# Side-chain swaps in a minibinder against 3-hydroxyacyl-CoA dehydrogenase

The target is a 3-hydroxyacyl-CoA dehydrogenase from Propionibacteriales.

Target sequence: MAEAGAPFSAYRTTVREEWLDYNGHMNDASYSVALSEANEVLLETLGLSAGYREEHQSSMFTVETHVRYLAECSRGQSLTASTVVVDADPRRLRLHTELLDDQGRPVATGETLYLHVDIGLGRVTELPADRLRAVEDLRAAHAALPRPAHLGLGVGAPRQRPREDTRQGAERG

Starting binder sequence: MERVEIEVELREEGGKLFLYVFGDIYDAPGMRIEQRFEYQVDPNDPEAILKHAKLSIDLILAHAAKL

All structures and outcomes here are predicted rather than measured, and real binding may differ.

## E5R+E9I+F37Y

After E5R+E9I+F37Y, the binder is predicted to bind more loosely. In the starting design, Glu5 has no steady partner, Glu9 rests against target Pro162, and Phe37, in the third strand, covers target Val67 and Tyr69. The variant cannot be placed reliably on the target, and no single swap can be blamed. The starting binder remains the working design.

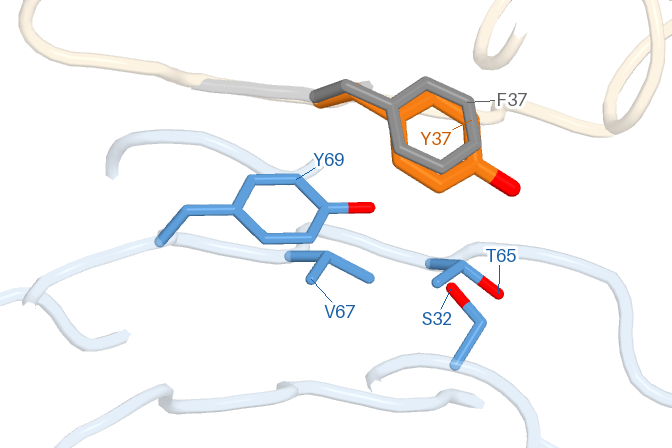
F37Y with the old side chain in gray, the new one in orange, and target Ser32, Thr65, Val67 and Tyr69 in blue. Only one of the repeated predictions is pictured each time, with dashes for its possible hydrogen bonds; the text counts only contacts that most of the models share.

## F22S

Applied to the working design, F22S is predicted to be roughly binding-neutral. Phe22, in the binder's second strand, leans on target Arg159, whereas the small serine makes no lasting contact. The binder shifts and its Arg32 gains a salt bridge with target Glu64, which may offset the loss. Phe22 stays.

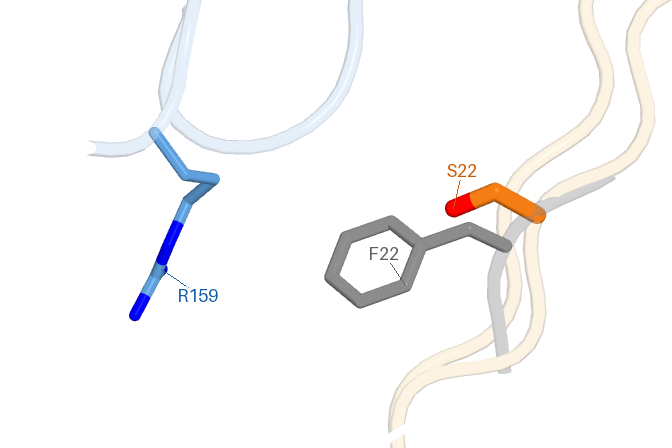
F22S with target Arg159.

## R36Y

Predicted affinity decreases sharply following R36Y. Binder Arg36, in the third strand, forms backbone hydrogen bonds with target Thr65 and Val67 and lies against target His66 and Arg159. With tyrosine, no dependable binding mode emerges. A rigid ring may fit this space less well than a flexible chain, and the swap is dropped.

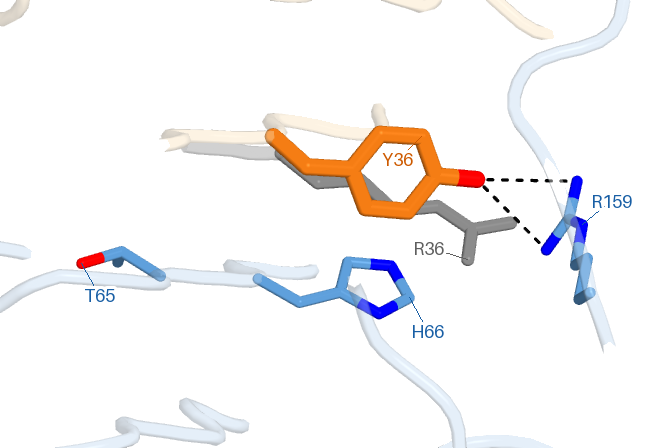
R36Y with target Thr65, His66 and Arg159.

## R36D

The expected outcome of R36D is a large loss of binding. An acid might seem to suit this position, since binder Arg36 sits near the like charge of target Arg159, yet the variant has no well-defined placement. Aspartate offers little packing surface and is a poor strand former, which may outweigh any electrostatic benefit. Arg36 stays.

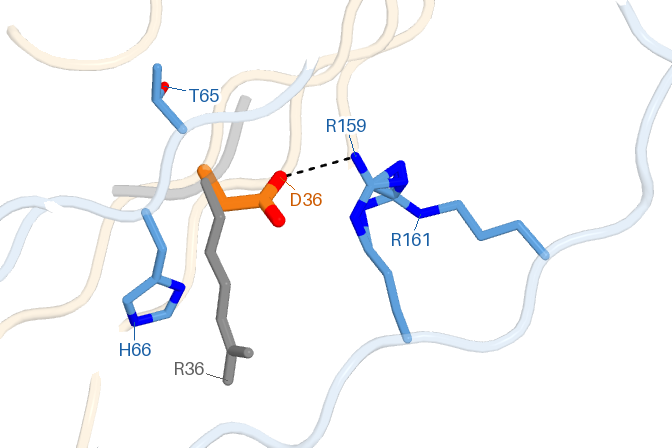
R36D with target Thr65, His66, Arg159 and Arg161.

## E34R

Given E34R, the model expects improved binding. Binder Glu34, in the third strand, forms a salt bridge with target Arg159 but also lies close to the negative charge of target Glu64. Arginine keeps the backbone hydrogen bonds to target Val63 and Thr65 and pairs with Glu64 instead, so relief of repulsion is a plausible cause.

The binder also shifts: its Glu9 takes up a salt bridge with target Arg159, while its Lys51 loses one with target Asp21. E34R enters the working design.

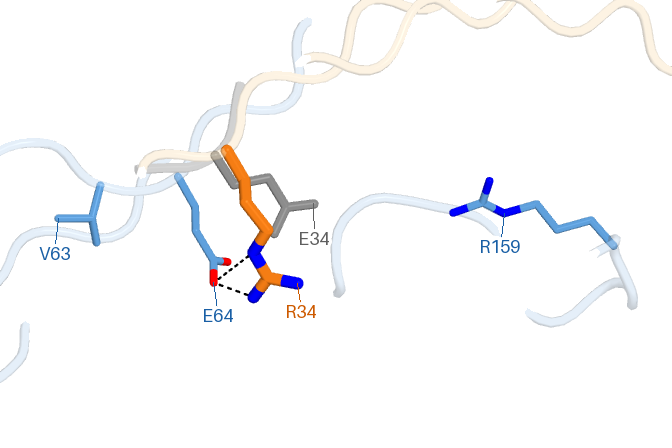
E34R with target Val63, Glu64 and Arg159.

## F37V

After F37V, the binder is predicted to bind less tightly. Its Phe37 spans target Val67 and Tyr69, but valine reaches only Tyr69. The binder moves, separating its Glu9 from target Arg159 and its Met31 from target Phe61. Although valine suits a strand, it appears too small for this hydrophobic patch, and Phe37 is retained.

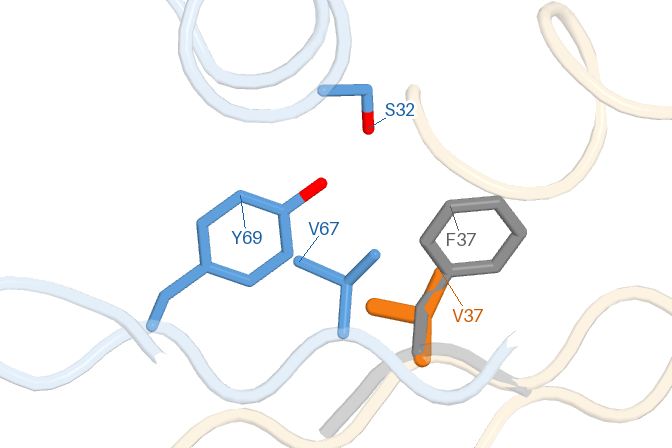
F37V with target Ser32, Val67 and Tyr69.

## Y39R

Applied to the working design, Y39R is predicted to favor binding strongly. Binder Tyr39, in the third strand, hydrogen-bonds to target Asp28 and rests on target Tyr69. Arginine preserves the Tyr69 contact and turns the hydrogen bond into a salt bridge, probably a better match for the carboxylate. As the binder resettles, its Asp24 replaces its Glu9 as the partner of target Arg159, and its Arg11 no longer sits near that like charge. Y39R is carried forward.

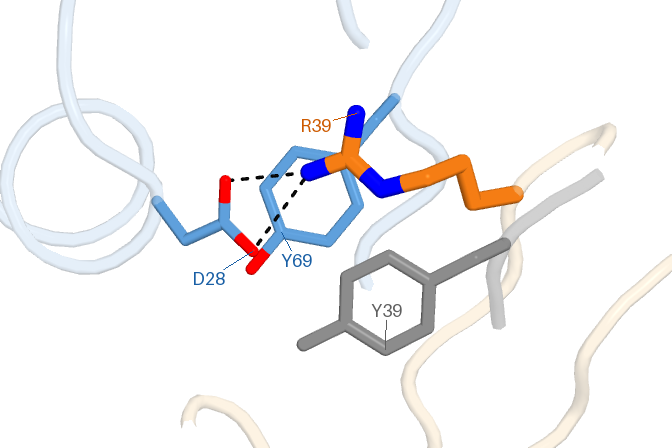
Y39R with target Asp28 and Tyr69.

## Q35L

Predicted affinity is about maintained following Q35L. Binder Gln35 lies in the third strand but only grazes target Thr65, and leucine does the same. The added hydrophobic surface apparently finds little to cover. Binder Met31 loses contact with target Phe61 at no evident cost, and the swap is not adopted.

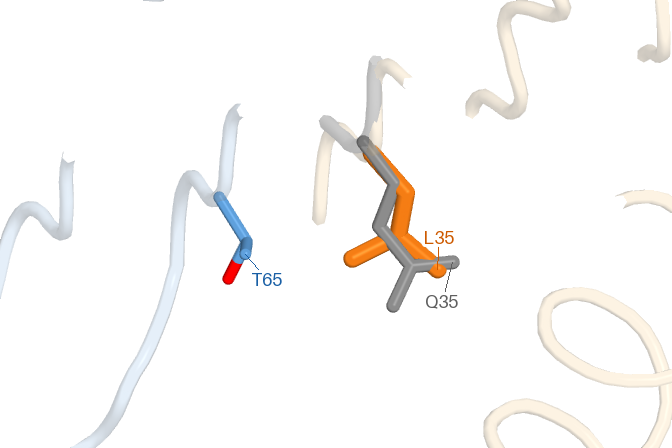
Q35L with target Thr65.

## F37I+E38I+R39K

The computed outcome of F37I+E38I+R39K is a large loss of binding. Binder Ile37 keeps target Tyr69 but loses Val67. Binder Ile38 retains the backbone pairing with those two residues, yet gives up the glutamate's hydrogen bond to target His66 and its salt bridge with target Arg68. Binder Lys39 still pairs with target Asp28.

New polar contacts from binder Glu13 and Tyr20 to target Arg68 evidently do not compensate. Any of the three swaps may contribute, and none is kept.

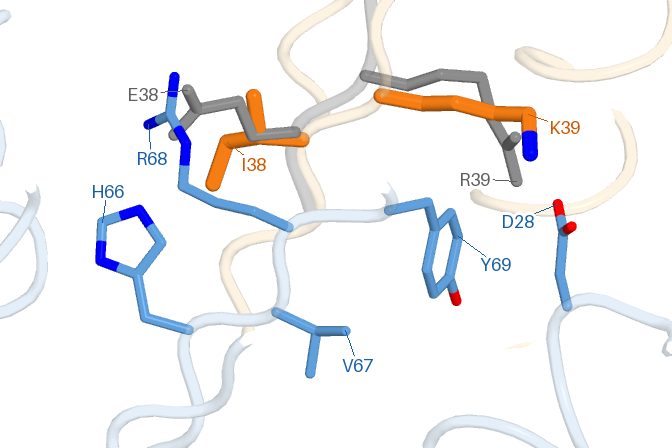
E38I and R39K with target Asp28, His66, Val67, Arg68 and Tyr69.

## R39K

Given R39K alone, the model expects diminished binding. Lysine, like arginine, forms a salt bridge with target Asp28 and touches target Tyr69, so the contacts do not explain the difference. Arginine's flat guanidinium group may offer better hydrogen-bond geometry and a broader packing surface. The working design keeps Arg39.

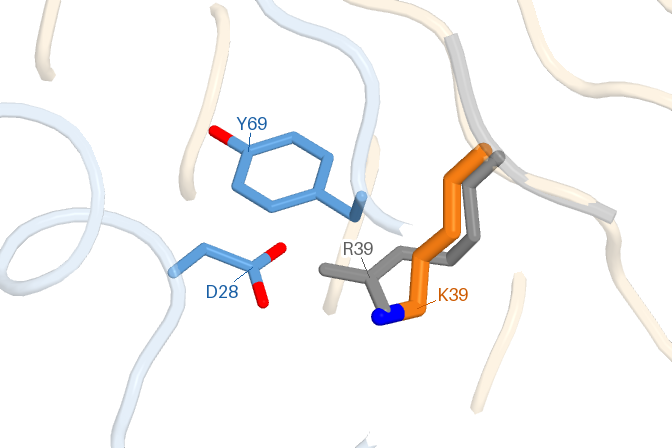
R39K with target Asp28 and Tyr69.

## R34E+R36Y+L59T

After R34E+R36Y+L59T, the binder is expected to bind far more loosely. Binder Glu34 puts an acid back beside target Glu64, and arginine's hydrogen bond to the backbone of target Ala157 disappears. Binder Tyr36 still meets target His66 but lacks arginine's contacts with target Leu153 and Gly154. In the binder's helix, Thr59 only brushes target Ala29, where leucine sat against it.

The strand pairing survives and binder Lys51 regains target Asp21, so the loss probably reflects poorer side-chain fit at some or all of the swapped positions. The variant is set aside.

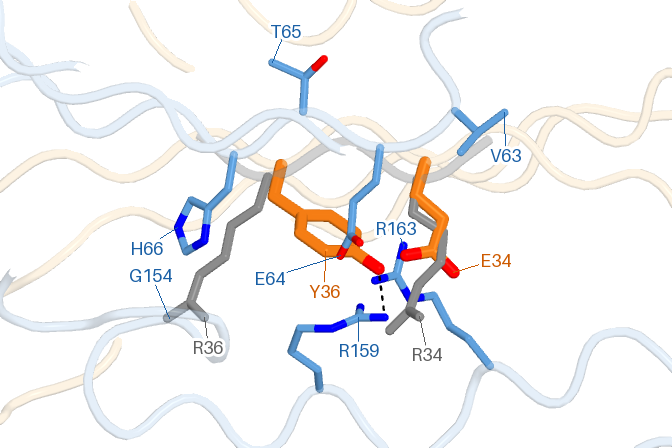
R36Y and R34E with nearby target residues, including Glu64, His66, Gly154 and Arg159.

## R34M+F37V+E38Y

Applied to the working design, R34M+F37V+E38Y is predicted to disfavor binding strongly. The swaps remove the charges that pair binder Arg34 with target Glu64 and binder Glu38 with target Arg68, and they shrink the side chain over target Val67. The resulting complex is too uncertain to show new contacts. F37V alone is predicted to be unfavorable, but the share of the other swaps is unknown. The working design is unchanged.

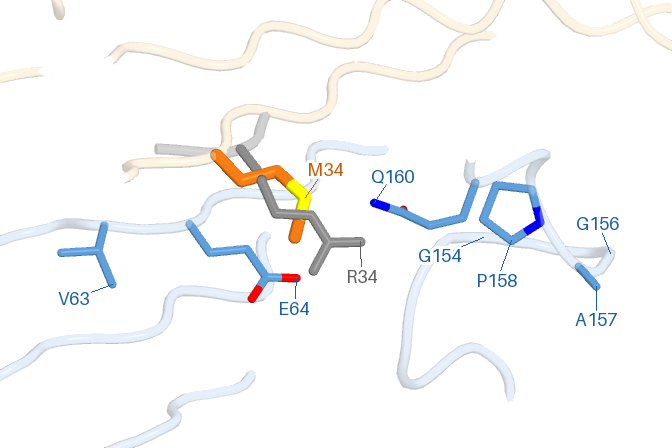
R34M with nearby target residues, including Val63, Glu64, Gly156 and Ala157.

## D27P+R36I+L59M

Predicted affinity increases following D27P+R36I+L59M. Binder position 27 lies in a loop and has no steady target contact with either residue, though proline may stiffen that loop. Binder Ile36, a good strand former, keeps the backbone pairing and the packing against target His66 and Gly154, while giving up the hydrogen bond to target Leu153. Binder Met59 reaches target Asp28 as well as Ala29, which leucine already touched.

Binder Arg32 also gains a salt bridge with target Glu64. No swap can be credited individually, and all three join the working design.

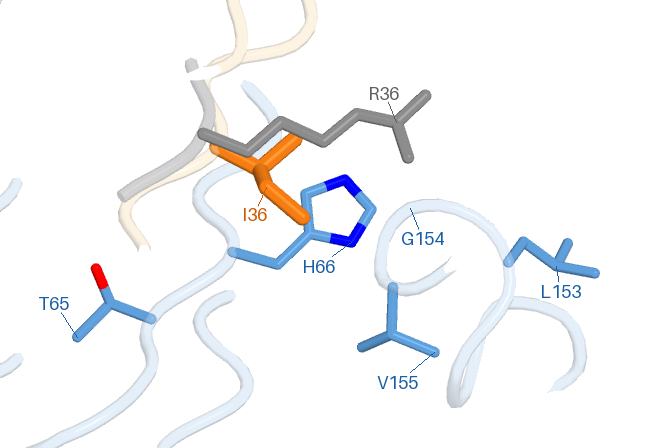
R36I with target Thr65, His66, Leu153, Gly154 and Val155.

## R39W

The expected outcome of R39W is a large loss of binding. Tryptophan lies against target Asp28 and Tyr69 but cannot replace the salt bridge made by binder Arg39. Covering a carboxylate with a bulky neutral ring is probably costly, in line with the weaker prediction for tyrosine here. Arg39 stays.

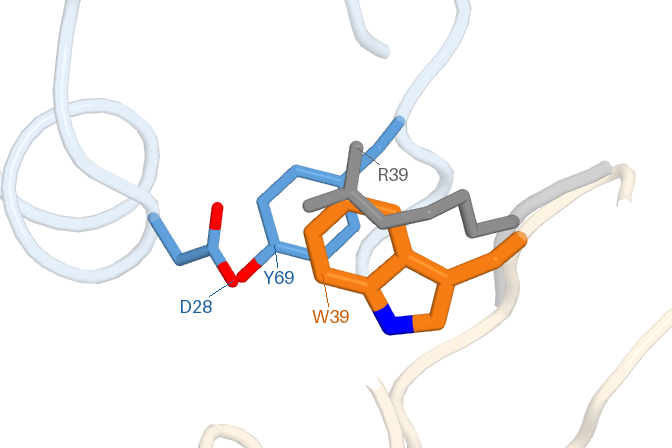
R39W with target Asp28 and Tyr69.

## E5D

Given E5D, the model expects essentially unaltered binding. Neither acid at this position in the binder's first strand makes a lasting contact with the target. The binder shifts, but shortening the side chain while keeping its charge seems to matter little. Glu5 is retained.

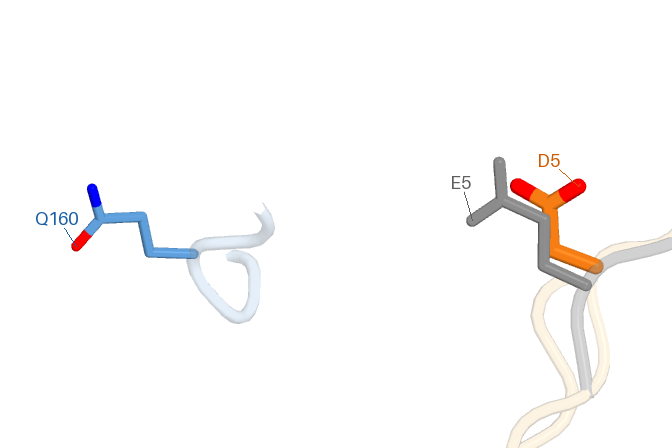
E5D with target Gln160.

## I33Y+R34P+E38K

After I33Y+R34P+E38K, the binder is predicted to bind much more weakly. In the working design, Ile33 nestles against target Phe61 and Val63, Arg34 pairs its backbone with target Val63 and Thr65, and Glu38 forms a salt bridge with target Arg68.

The variant has no reliable placement, so the causes can only be inferred. Tyrosine may crowd the hydrophobic contact, proline lacks the amide hydrogen needed for strand pairing, and lysine would face a like charge. None of the swaps is kept.

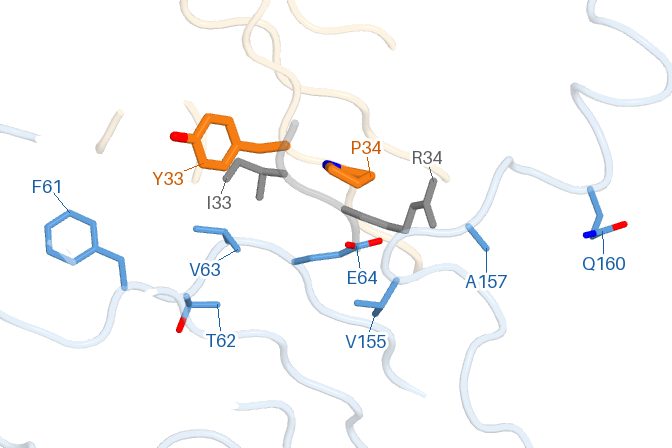
R34P and I33Y with nearby target residues, including Phe61, Thr62, Val63 and Glu64.

## R34Y

Applied to the working design, R34Y is computed to be about binding-neutral. By this stage binder Arg34 touches target Glu64 and Ala157 and hydrogen-bonds to the backbone of target Val155. Tyrosine keeps the strand pairing and lies against target Glu64, Gly154 and Arg159, while binder Arg32 loses its salt bridge with Glu64. This suggests that avoiding an acid at position 34 matters more than supplying a positive charge. Arg34 stays.

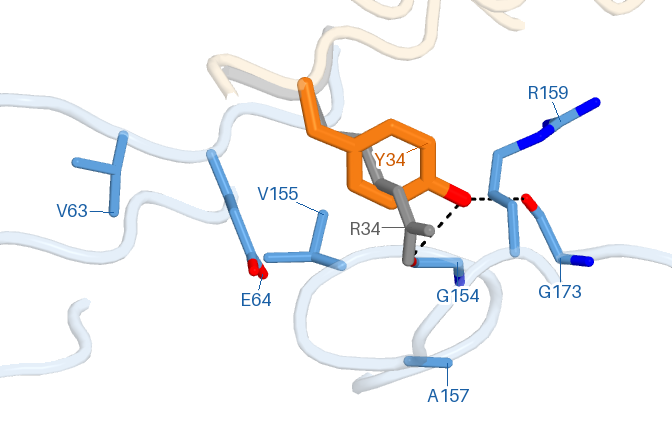
R34Y with nearby target residues, including Glu64, Gly154, Val155, Ala157 and Arg159.

## F22Y

Predicted affinity is largely maintained following F22Y. Binder Phe22 now only skims target Gly154, whereas tyrosine rests on target Arg159, which binder Arg34 also comes to touch. The added contact brings no clear benefit and is not carried forward. Together with F22S, this points to a tolerant position.

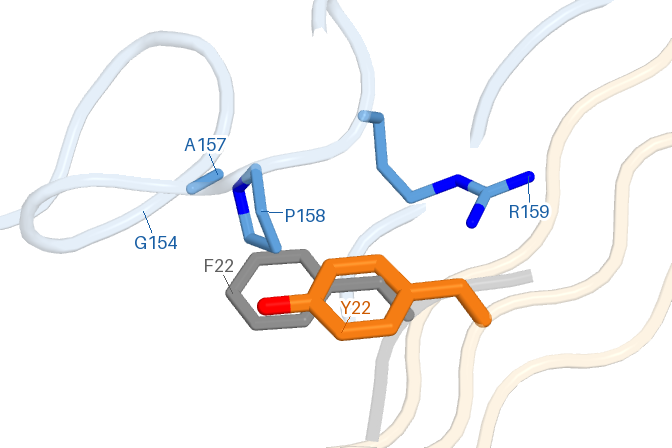
F22Y with target Gly154, Ala157, Pro158 and Arg159.

## The final design and what the target favors

The best design overall carries D27P+E34R+R36I+Y39R+L59M. Its interface is modelled with confidence, and it is predicted to bind far better than the starting binder.

Final binder sequence: MERVEIEVELREEGGKLFLYVFGDIYPAPGMRIRQIFERQVDPNDPEAILKHAKLSIDMILAHAAKL

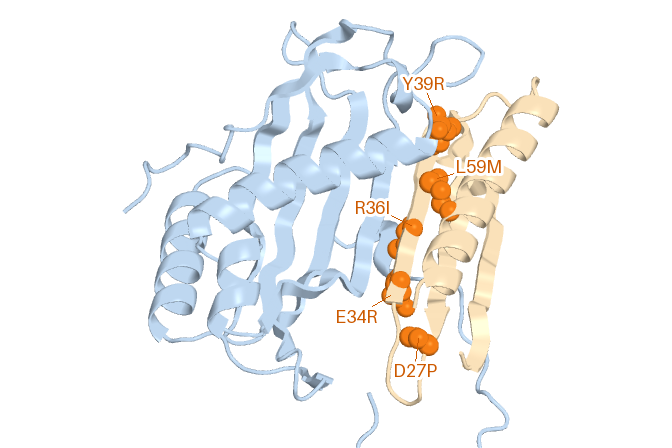
The final complex, with the target in pale blue, the binder in pale orange, and the side chains that differ from the start as orange spheres.

The predictions favor a binder strand that pairs with the target strand from Val63 to Tyr69, using the backbone of binder positions 34, 36 and 38. The clearest side-chain preference is for arginine at binder position 39, where it meets target Asp28 and Tyr69. Lysine is predicted to be a weaker substitute, and tyrosine and tryptophan much weaker. Binder position 37 favors phenylalanine, which covers both target Val67 and Tyr69, over the smaller valine.

Binder position 34 accepts arginine or tyrosine, but glutamate beside target Glu64 is disfavored. Position 36 accommodates arginine or isoleucine against target His66, while tyrosine and aspartate are best avoided. Binder positions 5, 22 and 35 are indifferent to the single swaps tried.

Evidence from combined swaps is less certain. It supports keeping binder Glu38 for target His66 and Arg68, binder Ile33 for target Phe61 and Val63, and methionine or leucine at binder position 59 for target Ala29. Binder His52 and Leu55 also contact target Asp28 but are not varied. Overall, the predictions favor a proline-free pairing strand whose side chains cover the target's hydrophobic patches and complement its charges.